Variants of a minibinder against a staphylococcal azoreductase

The target is the FMN-dependent NADPH-azoreductase of Staphylococcus. Its binding site spans helices and loops that mix hydrophobic and charged side chains.

Target sequence: MKKFMALCGSNHRNSQNQKLLLDLKQSLSTNHTFQIYNKIYDFPIFHSNIEYEDYPTIIKNFMNDIEQSDHIVIATPEYIKGVPAALKNALEWLVASAVLYDKPVSFIVNSPHGESCYQSLLKHLKILNPQMQEEGMLLISGKDRLRNEDGTFCSLKTQKEVAEFLTFLEKN

Starting binder, 80 residues: SIEFRARLPNPADQREAKRVFNNAVDTLEQAAAVPSDSEDAEDLRSAGDLQIKRFGELLTKNGVKDMSNLEALRARRRQV

A model of the two together, with the target as the first chain:
Amino acid sequence: MKKFMALCGSNHRNSQNQKLLLDLKQSLSTNHTFQIYNKIYDFPIFHSNIEYEDYPTIIKNFMNDIEQSDHIVIATPEYIKGVPAALKNALEWLVASAVLYDKPVSFIVNSPHGESCYQSLLKHLKILNPQMQEEGMLLISGKDRLRNEDGTFCSLKTQKEVAEFLTFLEKN
Amino acid sequence: SIEFRARLPNPADQREAKRVFNNAVDTLEQAAAVPSDSEDAEDLRSAGDLQIKRFGELLTKNGVKDMSNLEALRARRRQV
């Protein structure tokens, strides 16, 4: 039994990335838990001179939730060729305490293009030294994002990639 | 290559101190492995500074007398 914690880079509940996280949650084995964390847009802007004892309670709770999780899953769009500001800010709060050190982290960039965000997110996460594997890193872009009326992906390639991503989460 | 040896009486702080120390060592080694005038090196040094600061805070909070791990991190930081 594993405890997954998911972060979404977009701030609205009807986003394609929020839907993607709900799809993962519904498809995951019932012997796992999958918590979708929805509070990163409530975080204050990180300041490097803030003392750790003065970290806001919402940040301390966030760090504790990460520490208690077995695997972090990130789904994000690309904003202005990069990682959305709220997600980047959330990662900055995690540097000092090193709560991601050796923690399994996987991500999906789901955006019309997304290549720049994908590479930036990879670089940002590498500084934090989490456990990451290529099977847990996915880019869904362009027409590969299209969905049928029943909510399934139109692209067989995307269906296969998401299924492989889920299989990786189940094993790790 | 420096190893964590500090002893903190609070068990949760001991676990955090070890984690923060190990990440700081890896962060500084990553900074040393890229061109020193690059943006990547600057980012890594900044992350290392935050980790070293937190590590020092944990030692002080716990009344640790042996500051050798902190001194080693600071020495490595100056080289990088």
């Amino acid at each position: 039994m594993k405890k997954f914690m998911a972060l979404c880079g977009s701030n609205h509940r009807n986003s394609q990335n929020q839907k993607l996280l709900l799809d993962l949650k519904q498809s995951l084995s019932t012997n796992h838990t999958f918590q979708i964390y929805n509070k990163i847009y409530d975080f204050p802007i990180f300041h490097s001179n803030i003392e750790y004892e003065d970290y806001p309670t919402i940040i301390k709770n966030f760090m504790n939730d990460i520490e208690q999780s077995d695997h972090i899953v990130i789904a994000t769009p690309e904003y202005i060729k990069g990682v959305p500001a709220a997600l980047k800010n959330a990662l900055e709060w995690l540097v000092a305490s090193a709560v991601l050190y050796d923690k399994p982290v996987s991500f999906i960039v789901n955006s019309p293009h997304g290549e720049s965000c994908y590479q930036s997110l990879l670089k940002h996460l590498k500084i934090l030294n989490p456990q990451m594997q290529e099977e847990g890193m996915l880019l869904i872009s362009g027409k590969d994002r299209l969905r049928n009326e029943d909510g399934t992906f139109c692209s067989l390639k995307t269906q296969k990639e998401v299924a492989e991503f889920l299989t990786f989460l189940e094993k790790n | 290559s420096i190893e964590f040896r500090a002893r903190l009486p609070n068990p949760a702080d001991q676990r955090e101190a070890k984690r923060v120390f190990n990440n700081a060592v890896d962060t500084l080694e990553q900074a040393a492995a890229v061109p020193s005038d690059s943006e990547d090196a600057e980012d890594l040094r900044s992350a290392g500074d935050l980790q070293i600061k937190r590590f020092g805070e944990l030692l002080t909070k716990n009344g640790v007398k042996d500051m050798s791990n902190l001194e080693a991190l600071r020495a490595r930081r100056r080289q990088v």

All structures are computed, and effects on binding are inferred from those models rather than measured. The binder's first helix meets target Y52, E67, S97 to V99, Y101 and N129. Its second meets target F46, S48, E51, Y52, V95, A96 and I127. Each candidate is built on and compared with the current lead, initially the starting binder.

Applied to the current lead, N to L at position 23 with R to I at position 54 is predicted to disfavor binding. In the lead, N23 rests against target A98 and Y101, and R54 against target Y52 and A96. The candidate cannot be placed reliably, and neither change can be singled out.

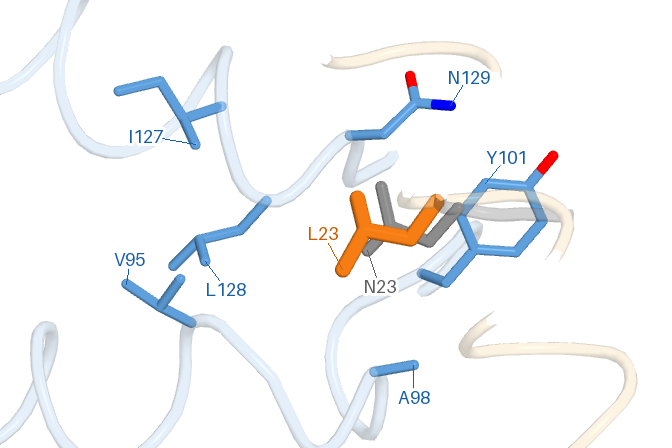
N to L at position 23, with the old side chain gray, the new one orange, and target V95, A98, Y101 and I127 to N129 blue. Throughout, dashed lines are the polar contacts of just the one model drawn; the text counts only contacts that most of the models share.

With R to E at position 19, A to Y at 47 and K to R at 53, predicted binding goes down sharply. The lead's R19 forms a salt bridge with target E67 and hydrogen bonds to the target backbone at S97 and A98. Binder A47 is peripheral, and K53 pairs with target E51. Charge reversal beside E67 is a plausible cause, but it is not isolated and no dependable complex emerges.

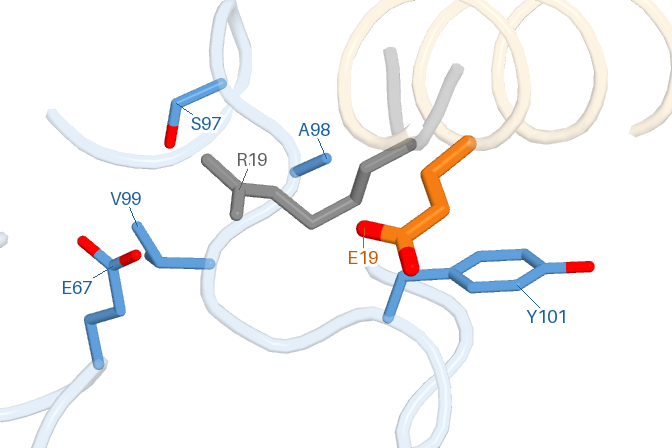
R to E at position 19, with target E67, S97, A98, V99 and Y101.

Carrying L to R at position 50, the binder is expected to match the current lead in affinity. Leucine lies against target F46, S48, V95 and A96. Arginine keeps F46 and V95 and adds a salt bridge with target E92, which may offset the lost packing. The lead is retained.

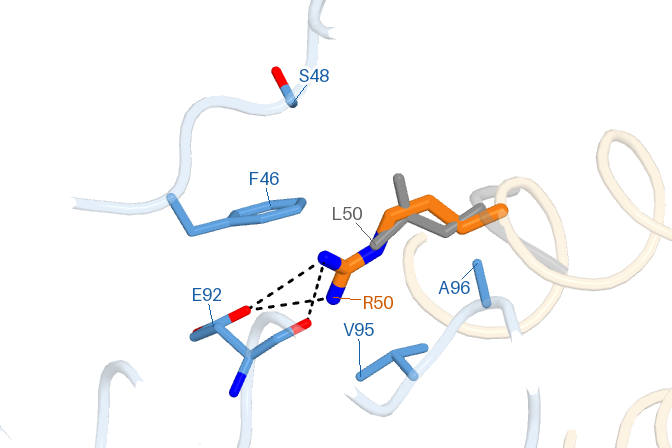
L to R at position 50, with target F46, S48, E92, V95 and A96.

The candidate with N to R at position 22 is predicted to bind on par with the current lead. Both side chains lean on target Y101, and the added charge finds no partner.

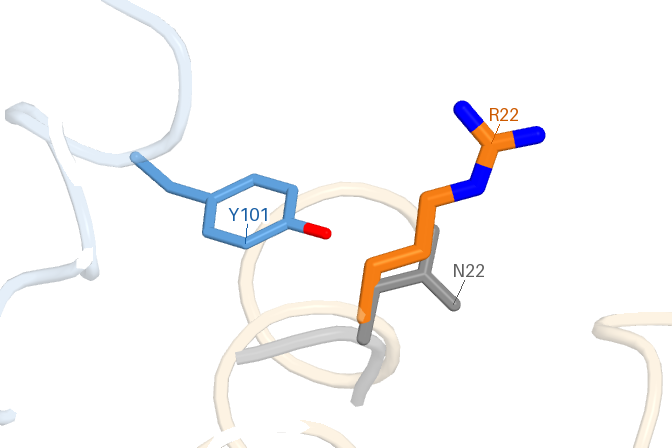
N to R at position 22, with target Y101.

Relative to the current lead, N to Y at position 23 gives an equivalent binder in the model. Tyrosine extends beyond target A98 and Y101 to V95, S97, L128 and N129. However, binder R19 loses its backbone hydrogen bonds and its packing on target A98, possibly cancelling the gain.

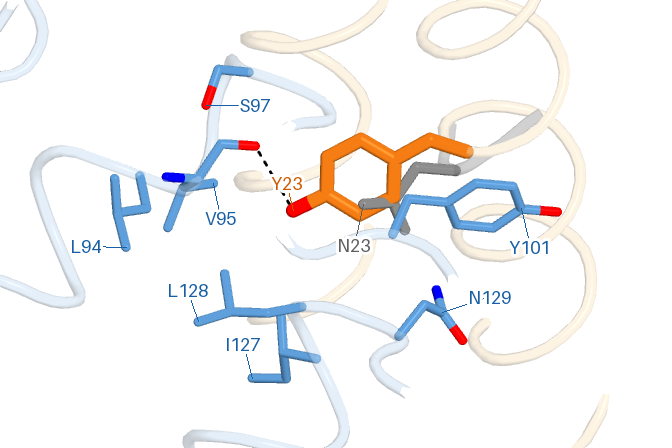
N to Y at position 23, with target V95, S97, Y101, L128 and N129.

E to Q at position 57 appears to have no effect on predicted binding. A like-charge approach to target E51 becomes a hydrogen bond. The contacts do not explain why this brings no benefit, and the starting binder remains the lead.

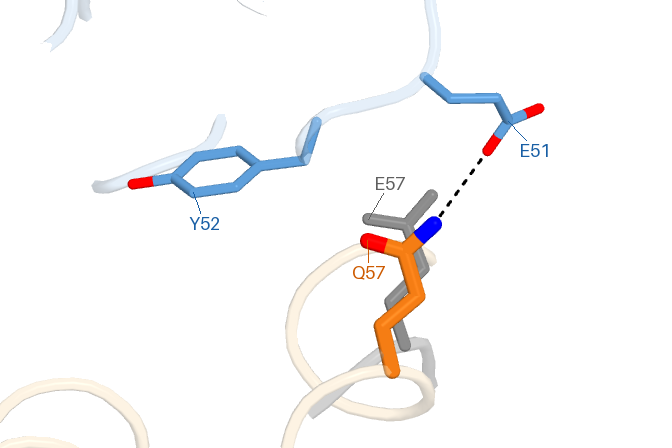
E to Q at position 57, with target E51 and Y52.

Applied to the current lead, L to R at position 50 with R to K at 54 disfavors computed binding. No reliable structure shows what replaces their packing around target A96. Since the position 50 change is neutral alone, lysine is implicated, at least in this pairing. Positive charge may not be all that position 54 needs.

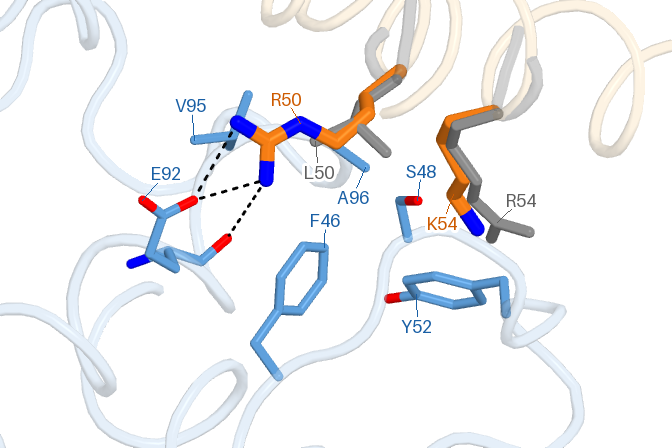
L to R at position 50 and R to K at 54, with target F46, Y52, E92, V95 and A96.

With Q to R at position 30, A to E at 47 and L to F at 50, expected binding goes down. In the lead, Q30 and A47 only graze the target near I127, while L50 packs against target V95 and its neighbors. The larger side chains may fit poorly, but an uncertain complex leaves the cause open.

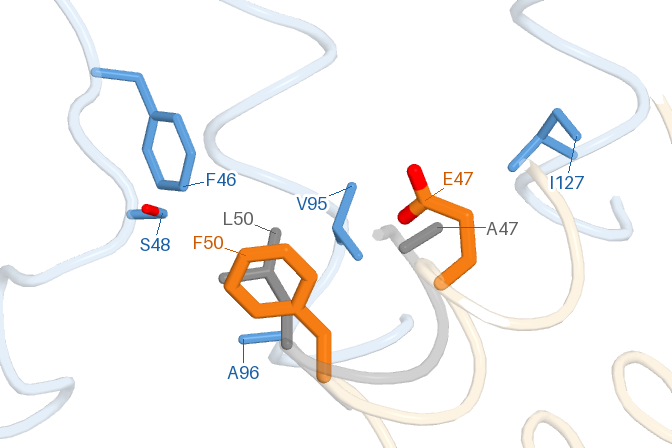
L to F at position 50 and A to E at 47, with target F46, S48, V95, A96 and I127.

Carrying D to A at position 26 and T to V at 27, the binder forms a much stronger predicted interaction than the current lead. Alanine gives up aspartate's hydrogen bonds to target Y101 and N129, while valine settles against target I127, which threonine only skims. Binder Q51 also gains contacts with target A96 and the V95 backbone. A less polar face may be cheaper to bury here, although neither change is isolated. This candidate becomes the lead.

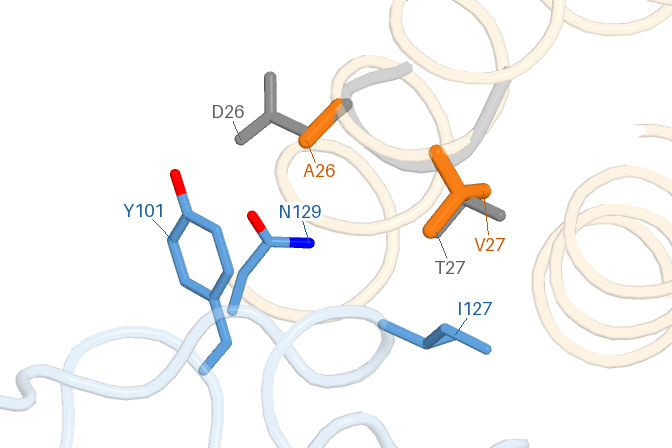
D to A at position 26 and T to V at 27, with target Y101, I127 and N129.

The candidate with E to Q at position 16 is predicted to bind more tightly than the current lead. Both residues merely brush target Y52 and S97, so direct contacts offer no explanation. Removing a negative charge may ease repulsion from target E51 and E53. The change is carried forward.

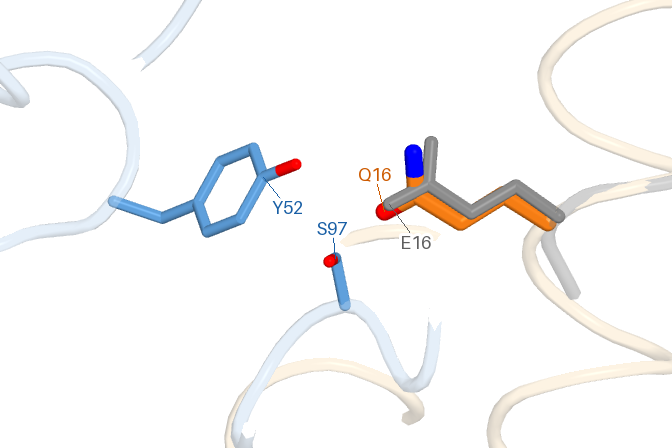
E to Q at position 16, with target Y52 and S97.

Relative to the current lead, Q to W at position 16, R to V at 19 and N to Y at 22 make a far poorer predicted binder. The model finds no credible placement. Valine cannot reproduce arginine's salt bridge to target E67 or its hydrogen bonds, though the new aromatic rings near target Y52 and Y101 may also contribute.

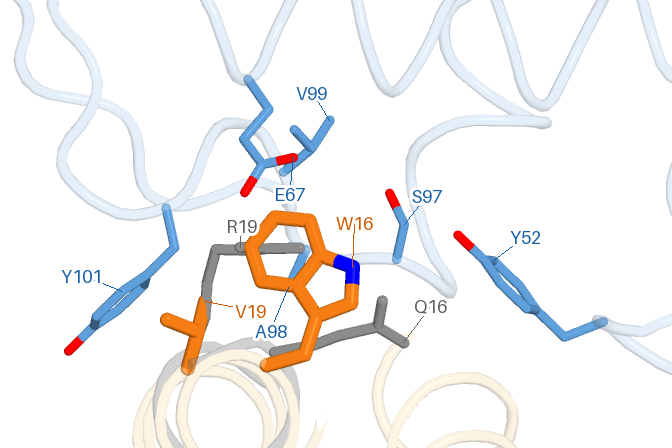
R to V at position 19 and Q to W at 16, with target Y52, E67, S97 to V99 and Y101.

R to D at position 54 appears to impair modelled binding severely. Aspartate still lies against target Y52 and A96, but probably suffers repulsion from the glutamates flanking Y52. Binder N23 also loses a hydrogen bond to the target I127 backbone. New polar contacts from binder R15 and Q16 do not compensate.

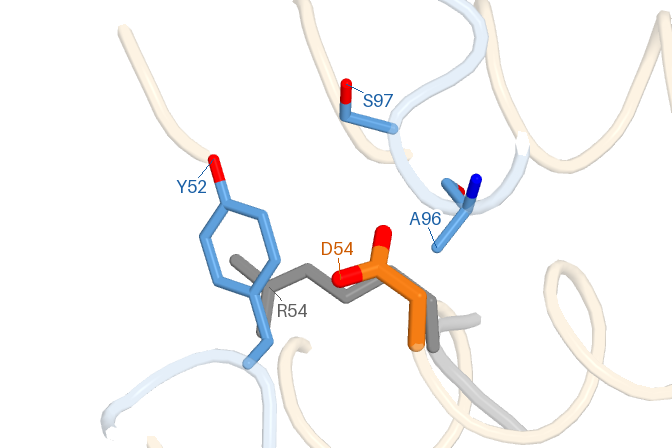
R to D at position 54, with target Y52, A96 and S97.

Applied to the current lead, L to A at position 44, L to I at 50 and Q to L at 51 are predicted to favor binding. Alanine largely withdraws from target I127, and isoleucine keeps target V95 and A96 while releasing F46 and S48. Leucine covers the same V95 and A96 without glutamine's backbone hydrogen bond. Nonpolar cover may suit this pair, though binder Q16 and Q30 also gain contacts with target Y52 and K126, respectively. All three changes enter the lead.

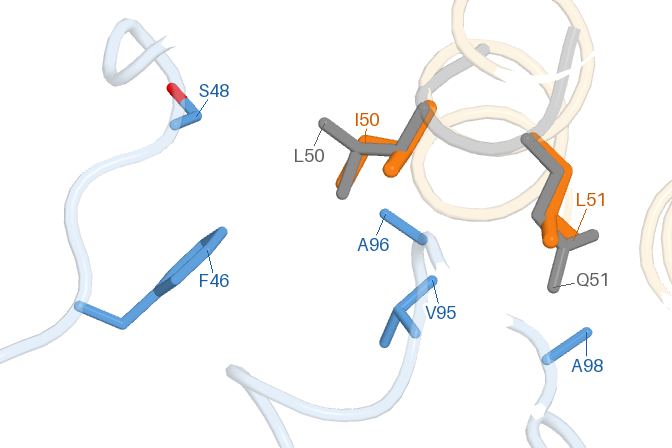
L to I at position 50 and Q to L at 51, with target F46, S48, V95, A96 and A98.

With P to E at position 11, E to R at 42 and A to L at 44, predicted binding stays put. Positions 11 and 42 make no lasting target contact. Leucine regains target I127, while binder Q30 stops packing against target K126. These changes are not kept.

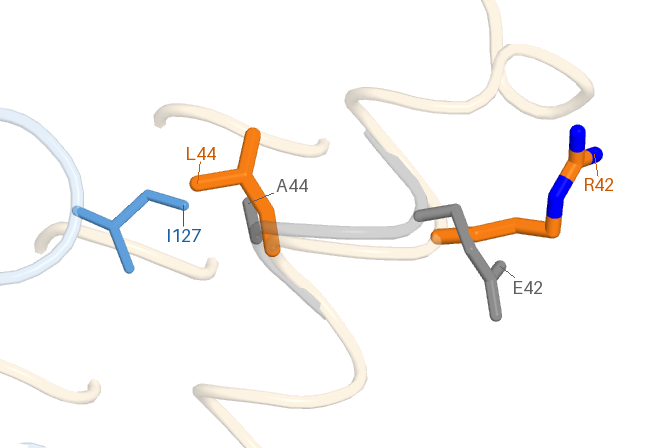
A to L at position 44 and E to R at 42, with target I127.

Carrying R to V at position 54, the binder forms a weaker computed interaction than the current lead. Valine still touches target Y52, but binder R19 and V20 lose contacts with target S97. Arginine's long side chain may help seat the wider interface.

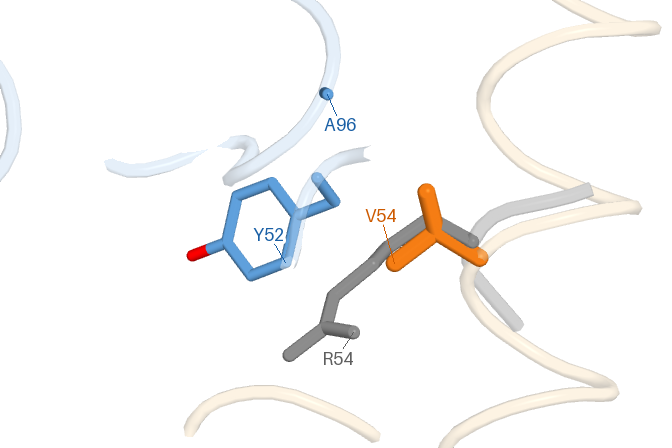
R to V at position 54, with target Y52 and A96.

The best design overall combines Q16, A26, V27, A44, I50 and L51. Its interface is confidently modelled, and it is predicted to bind far better than the start.

Final sequence: SIEFRARLPNPADQRQAKRVFNNAVAVLEQAAAVPSDSEDAEDARSAGDILIKRFGELLTKNGVKDMSNLEALRARRRQV

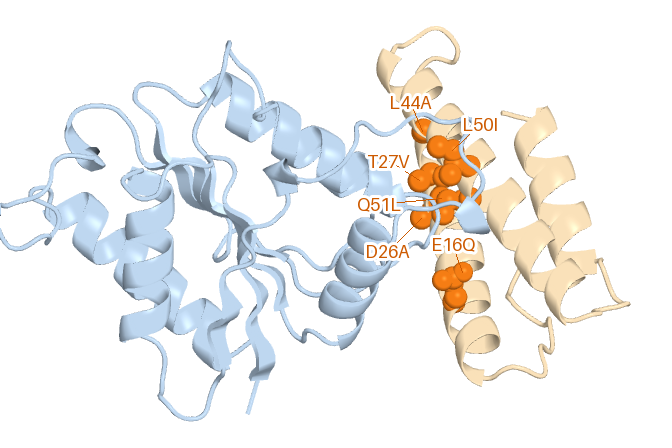
The final complex, with the target pale blue, the binder pale orange and side chains differing from the start as orange spheres.

The predictions favor arginine at binder position 19, engaging target E67 and the S97–A98 backbone, and at 54, against target Y52. They prefer neutral glutamine to glutamate at 16. As groups, they favor small nonpolar residues at 26 and 27, near target N129 and I127, and aliphatic ones at 50 and 51, over target V95 and A96. Binder positions 22, 44 and 57 appear more tolerant. Replacing either arginine is disfavored in every candidate that does so, and an acid at position 54 is the clearest single change to avoid.